Engineer: The target is an ANTAR domain-containing protein from Actinomycetes.

Target sequence: MTAERGDRHDQLAPVVSAAQRVAGIVAARGRGDADGARELMRTFESEGELAGGALLVAELSLGLLHRQTGEPLEDCVRALCVEMESALG

Starting binder sequence: MSEEARKRKRRLQRIALAFDLIMIVVVVLLDREAIRRYNNGEITEEELQDAFDRTDDLEDEFDDIIDNIKDKIDALN

Computed backbone of the complex, before any changes:
Amino acid sequence: MTAERGDRHDQLAPVVSAAQRVAGIVAARGRGDADGARELMRTFESEGELAGGALLVAELSLGLLHRQTGEPLEDCVRALCVEMESALG
Amino acid sequence: MSEEARKRKRRLQRIALAFDLIMIVVVVLLDREAIRRYNNGEITEEELQDAFDRTDDLEDEFDDIIDNIKDKIDALN
Repeated sequence: MTAERGDRHDQLAPVVSAAQRVAGIVAARGRGDADGARELMRTFESEGELAGGALLVAELSLGLLHRQTGEPLEDCVRALCVEMESALG
Repeated sequence: MSEEARKRKRRLQRIALAFDLIMIVVVVLLDREAIRRYNNGEITEEELQDAFDRTDDLEDEFDDIIDNIKDKIDALN
């Protein structure tokens, strides 16, 4: 019998599940489903779970921006921060 | 649509997502803390409802920012 170490999904599944729920909240808000978004918000059991999910979504989104634009990742991050400051007014 | 407009659209989409993510984190954490205090007897039911009203107002502020970004995206089409 081989070692019973969990596969990669067992170690990553909680973070991926949290990220999927964060993405689901964003999607619900985009279609105007405020109740569905609030229901998903209530499913987080800890601050760490929420933070891990949100961070993973942010990392994936910035990675996609980096690949789509061809700009170095640090430049994508800098531009995002500048634009976020501008949006606050 | 030009390549420059497409790149601008992609960036604006990520900026809107960033504000959504910030709003989700802040609202969830604030509501969870208010619920914890209520369950511990530190605040009343009225004070809990006041806290929820405040996070609703905060969500509205983020919605305004995001709507302005969506308007800029629509202007590129």

All structures and effects on binding are computed, and none has been measured.

What does R14→V do in the binder's first helix?

Analyst: It is predicted to strengthen binding greatly. The arginine hydrogen-bonds to target S61 and Q68 and rests against L65. Valine gives up those bonds but sits against both L65 and L80, while binder K7 and R10 gain hydrogen bonds to the target's T69 backbone and Q68, respectively. A compact nonpolar side chain probably suits these leucines better than a charged one. This variant becomes the parent sequence.

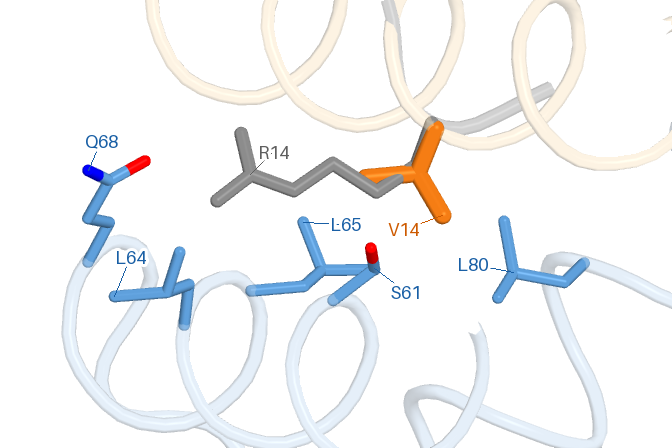
R14→V near target S61, L65, Q68 and L80, with the old side chain gray, the new one orange and target residues blue. Throughout, dashed lines are the polar contacts of just the one model drawn; the description keeps to bonds found in a majority of the models.

Engineer: How about L17→H together with E59→W?

Analyst: That is a much poorer predicted binder, so the parent sequence stays. Histidine nearly loses the leucine's contact with target V26. In the binder's second helix, tryptophan spreads over target R29, A34, A37, R38 and M41, but cannot replace the glutamate's salt bridges to the arginines. Either edit could account for the decline.

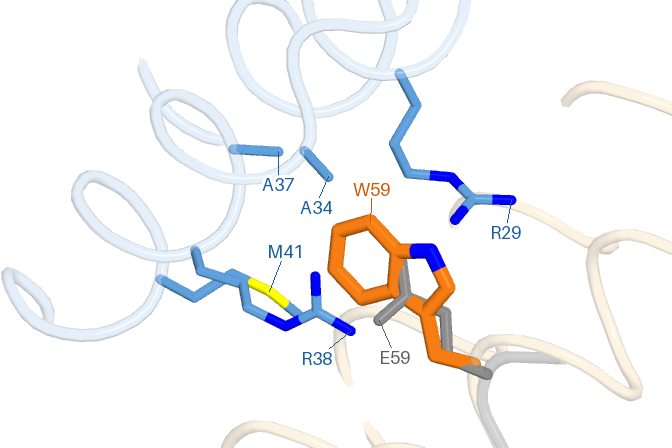
E59→W with target R29, A34, A37, R38 and M41.

Engineer: What happens with V28→A?

Analyst: Predicted binding is essentially unchanged, and the edit is not kept. Valine touches target M41 and L50, whereas alanine reaches only M41. New contacts nearby may compensate, including binder V27 against target R38 and a salt bridge from binder D31 to target R42.

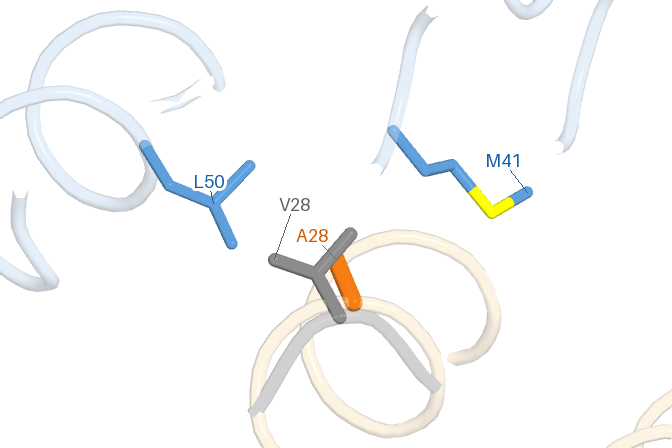
V28→A beside target M41 and L50.

Engineer: And a round combining F19→N and I22→M?

Analyst: The predicted effect is strongly negative. The phenylalanine lies on a nonpolar patch formed by target M84, A87 and L88, and the isoleucine only grazes M84. Neither replacement holds a lasting contact with the target. Trading the aromatic ring for a small polar group is the likelier cause, though this round cannot separate the edits.

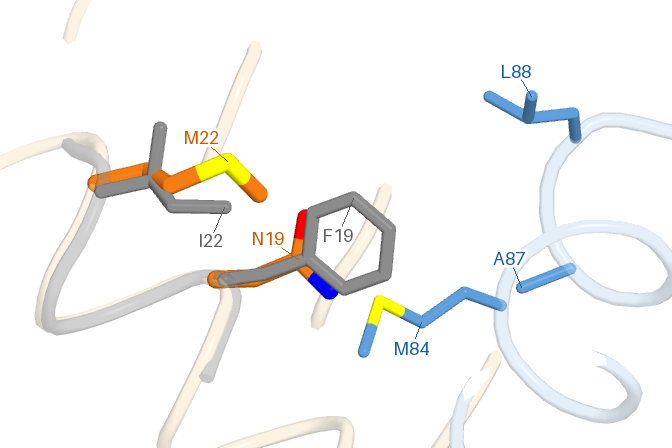
F19→N and I22→M with target M84, A87 and L88.

Engineer: What about A18→L with V28→S?

Analyst: This variant is expected to be a stronger binder, and both edits enter the parent sequence. Binder position 18 switches its contact from target M84 to A58, while the serine keeps target L50 and releases M41. Elsewhere, binder R8 gains a salt bridge to target E83 and binder T55 a hydrogen bond to target R38, although binder K7 loses its bond to the target backbone. The larger leucine may fill space better, but neither edit can take the credit alone.

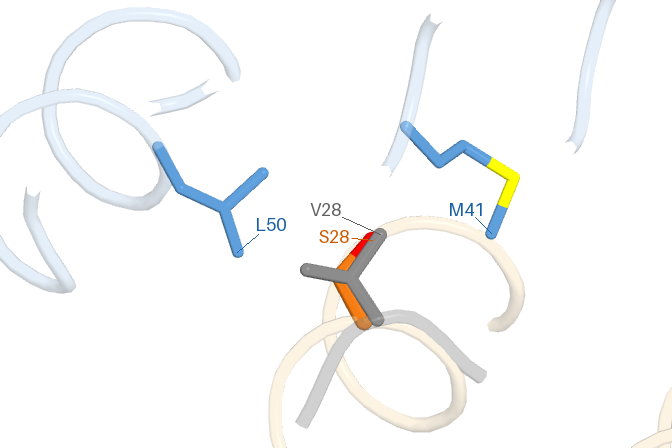
V28→S beside target M41 and L50.

Engineer: How does I24→F fare?

Analyst: It is far less likely to bind, by the model. Isoleucine fits against target I25, and with phenylalanine the binder has no reliable placement, so there are no new contacts to interpret. The rigid ring may be too bulky for this site.

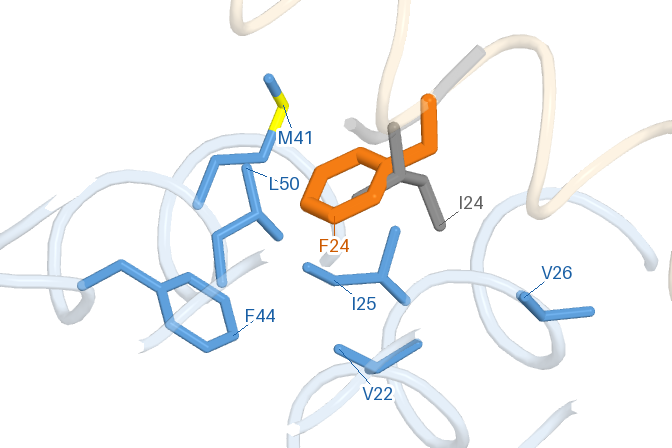
I24→F with target V22, I25, V26, M41, F44 and L50.

Engineer: What does L17→F do?

Analyst: It is predicted to weaken binding. Leucine touches target V26, and phenylalanine keeps that contact while also reaching V57 and S61. Binder R10, however, comes away from target Q68. The ring may nudge the helix out of its preferred fit, so touching more of the target need not help.

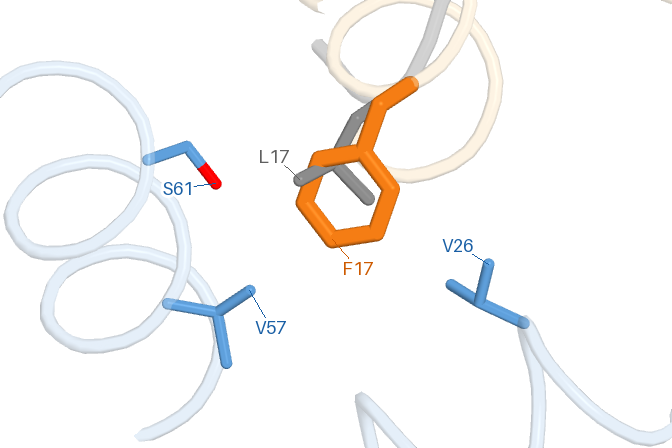
L17→F among target V26, V57 and S61.

Engineer: And D63→E, in the second helix?

Analyst: The result is a much poorer predicted binder. Both acids form a salt bridge with target R29, though binder V25 loses contact with target L50 in the variant. Glutamate's extra length might shift the binder, but the contacts do not explain so large an effect.

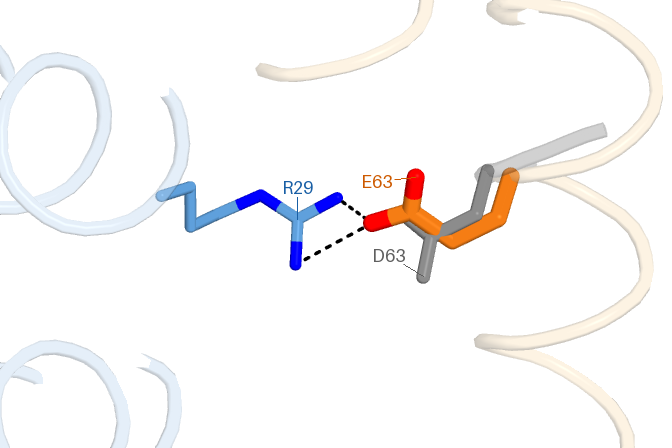
D63→E next to target R29.

Engineer: What comes of T55→Y?

Analyst: The predicted effect is negative. Threonine hydrogen-bonds to target R38, whereas tyrosine finds no stable partner. Contacts along the first helix also rearrange, with binder V25 and S28 both leaving target L50. Tyrosine has a hydroxyl too, but probably holds it too far out to serve the same role.

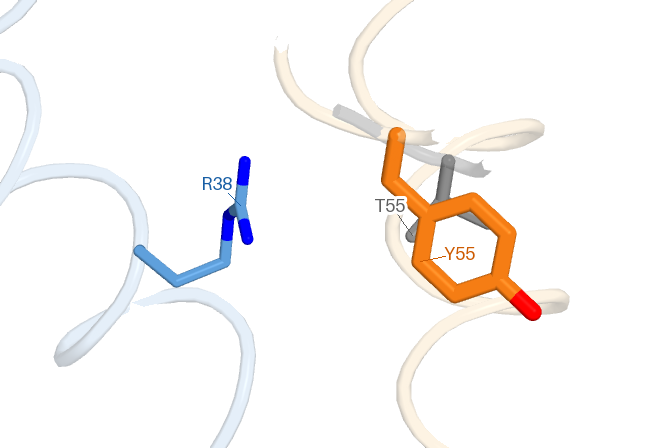
T55→Y next to target R38.

Engineer: How about D63→M?

Analyst: That is expected to be a far weaker binder. The aspartate's salt bridge with target R29 disappears, and the neutral methionine only brushes the arginine. Taken with the glutamate result, this suggests that the position needs both a negative charge and a short reach.

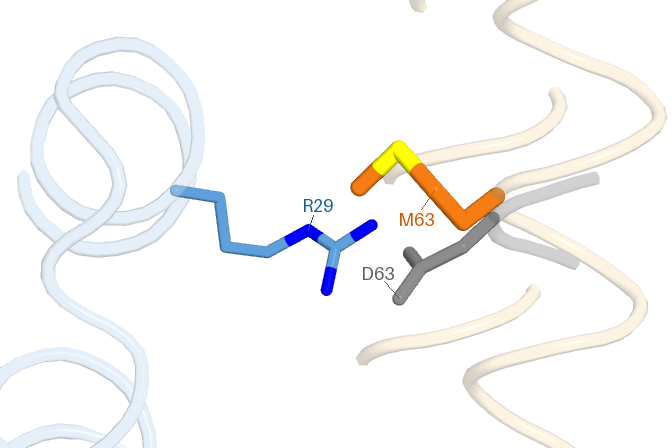
D63→M with target R29.

Engineer: What happens with V14→D?

Analyst: It is predicted to weaken binding sharply. Valine contacts target L65 and L80. Aspartate keeps L65 and adds a hydrogen bond to target S61, but loses L80, and the salt bridges from binder R8 and R11 to target E83 go too. A hydrogen bond probably cannot repay the cost of putting a charge beside these leucines, which also fits arginine's poorer showing here.

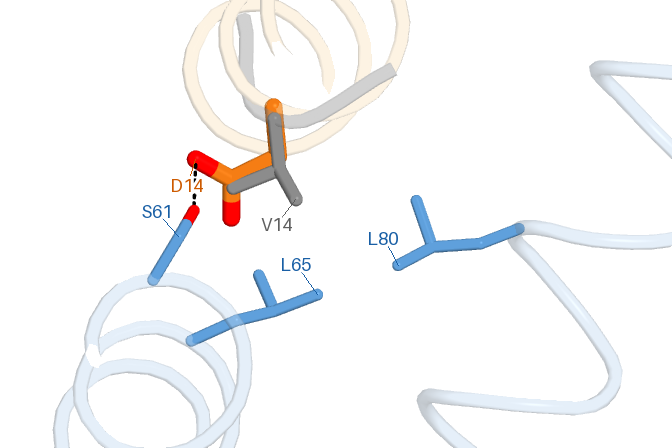
V14→D among target S61, L65 and L80.

Engineer: And R8→P paired with L17→H?

Analyst: By the model, that variant is much less likely to bind. In the parent sequence, the arginine pairs with target E83 and the leucine meets target V26, but the variant yields no trustworthy arrangement of the complex. Proline may disturb the first helix, and histidine may be too polar for its site. L17→H never appears alone, so its share remains uncertain.

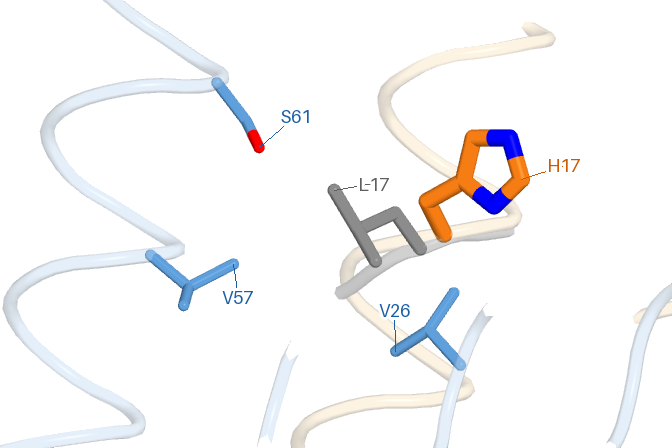
L17→H with target V26, V57 and S61.

Engineer: What does S28→P do?

Analyst: Its predicted effect is strongly negative. Serine touches target L50, while proline touches M41 instead, and binder V25 and L29 lose L50 as well. Since valine, alanine and serine all seem tolerated here, the likely problem is the backbone. Proline lacks the amide hydrogen used in helical hydrogen bonds and can bend a helix.

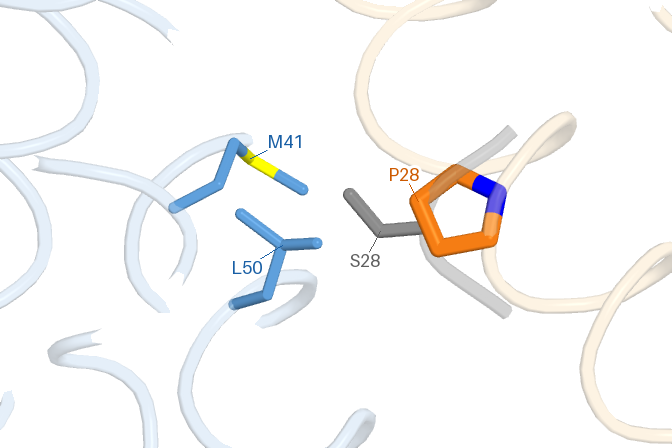
S28→P beside target M41 and L50.

Engineer: How does a round with R10→A and L29→I turn out?

Analyst: Predicted binding stays about level, and the parent sequence is retained. Alanine keeps only a trace of the arginine's contact with target Q68, and isoleucine holds target E47 but loses the leucine's contact with L50. Binder I24 picks up target R29 and L50, which may offset those losses.

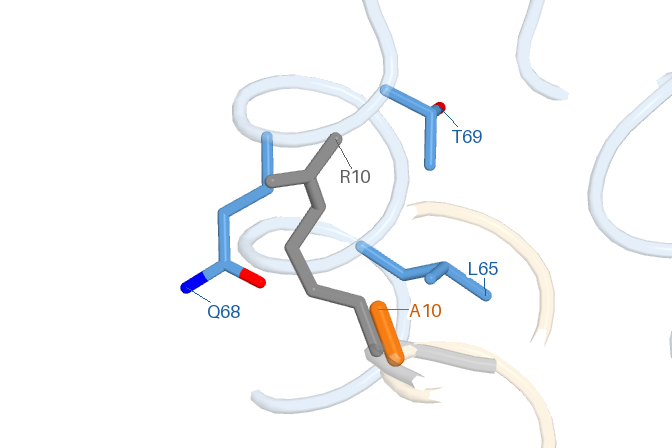
R10→A near target L65, Q68 and T69.

Engineer: What about F52→W?

Analyst: It makes a poorer predicted binder. Phenylalanine only skims target R42, and tryptophan has no persistent target contact. Other contacts drop away, including the salt bridge from binder D31 to target R38. The larger ring may act indirectly, by altering how the binder's helices sit together.

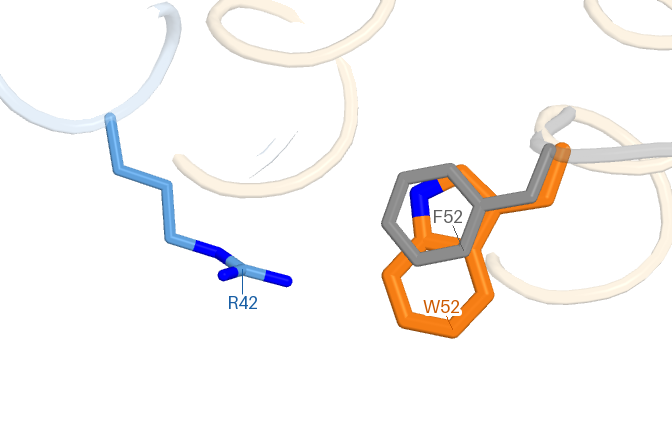
F52→W near target R42.

Engineer: And L21→K?

Analyst: That variant is expected to be a much weaker binder. Leucine nestles against target V57 and A58, and with lysine no dependable binding position emerges. Burying a charge against this nonpolar surface would be costly, which is a plausible explanation.

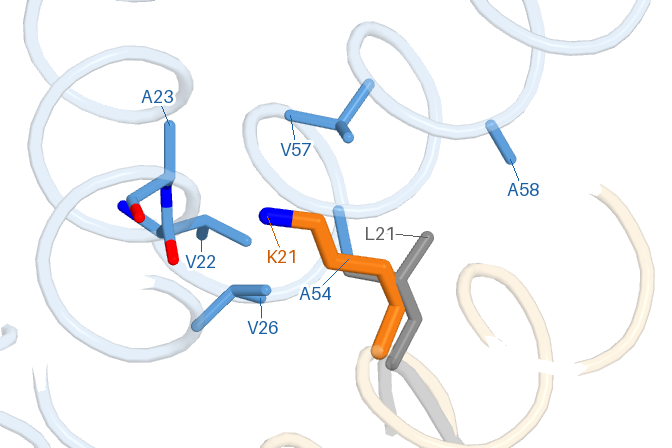
L21→K, laid onto the earlier design's pose, with target V22, A23, V26, A54, V57 and A58.

Engineer: What comes of I15→L?

Analyst: It is predicted to strengthen binding and joins the parent sequence. Isoleucine contacts target L80, E83 and M84, and leucine keeps E83 and M84 while releasing L80. Meanwhile, binder R11 and L12 settle against target A79 and E83, respectively, and binder K72 gains a hydrogen bond to target S86. Leucine branches farther from the backbone and generally favors helices, so it may let its neighbors seat better.

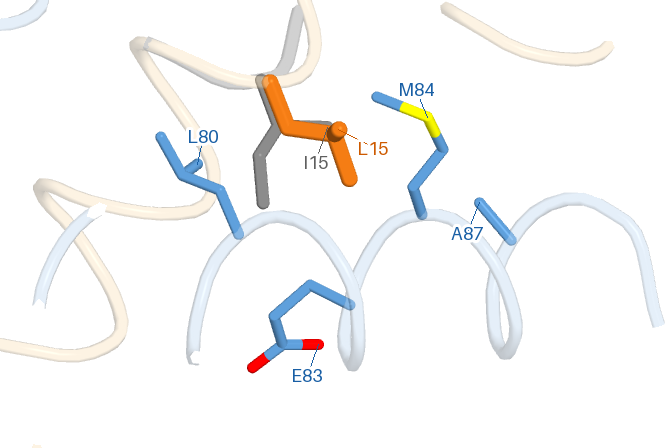
I15→L with target L80, E83, M84 and A87.

Engineer: Which design ranks highest overall?

Analyst: The one carrying R14→V, I15→L, A18→L and V28→S. It is a far better predicted binder than the start, and its interface is modelled with confidence.

Its sequence is: MSEEARKRKRRLQVLALLFDLIMIVVVSLLDREAIRRYNNGEITEEELQDAFDRTDDLEDEFDDIIDNIKDKIDALN

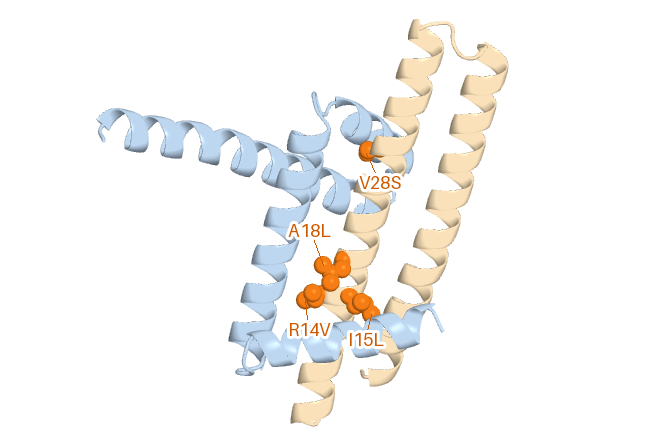
The whole final complex, with the target pale blue, the binder pale orange and side chains that differ from the start as orange spheres.

Engineer: So what does this target want from a binder?

Analyst: The predictions favor a first helix with a closely fitted nonpolar face. Binder position 14 prefers a compact hydrophobic residue against target L65 and L80. Leucine suits binder position 15 by target E83 and M84, position 17 by target V26, and position 21 by target V57 and A58, while binder I24 fits target I25. Binder L18 against target A58 and binder F19 over target M84, A87 and L88 also look favorable, although that evidence comes from paired edits. Binder position 28 accepts several small side chains.

Beside that face, the predictions favor acidic and small polar partners for target R29 and R38. Binder D20, E59 and D63 pair with the former, and binder D31, D56 and E59 with the latter, helped by a hydrogen bond from binder T55. At binder position 63, even glutamate is a poor substitute for aspartate.

In the binder, they disfavor charge at positions 14 and 21, aromatic rings at 17, 24 and 55, a larger ring at 52, and proline within the first helix.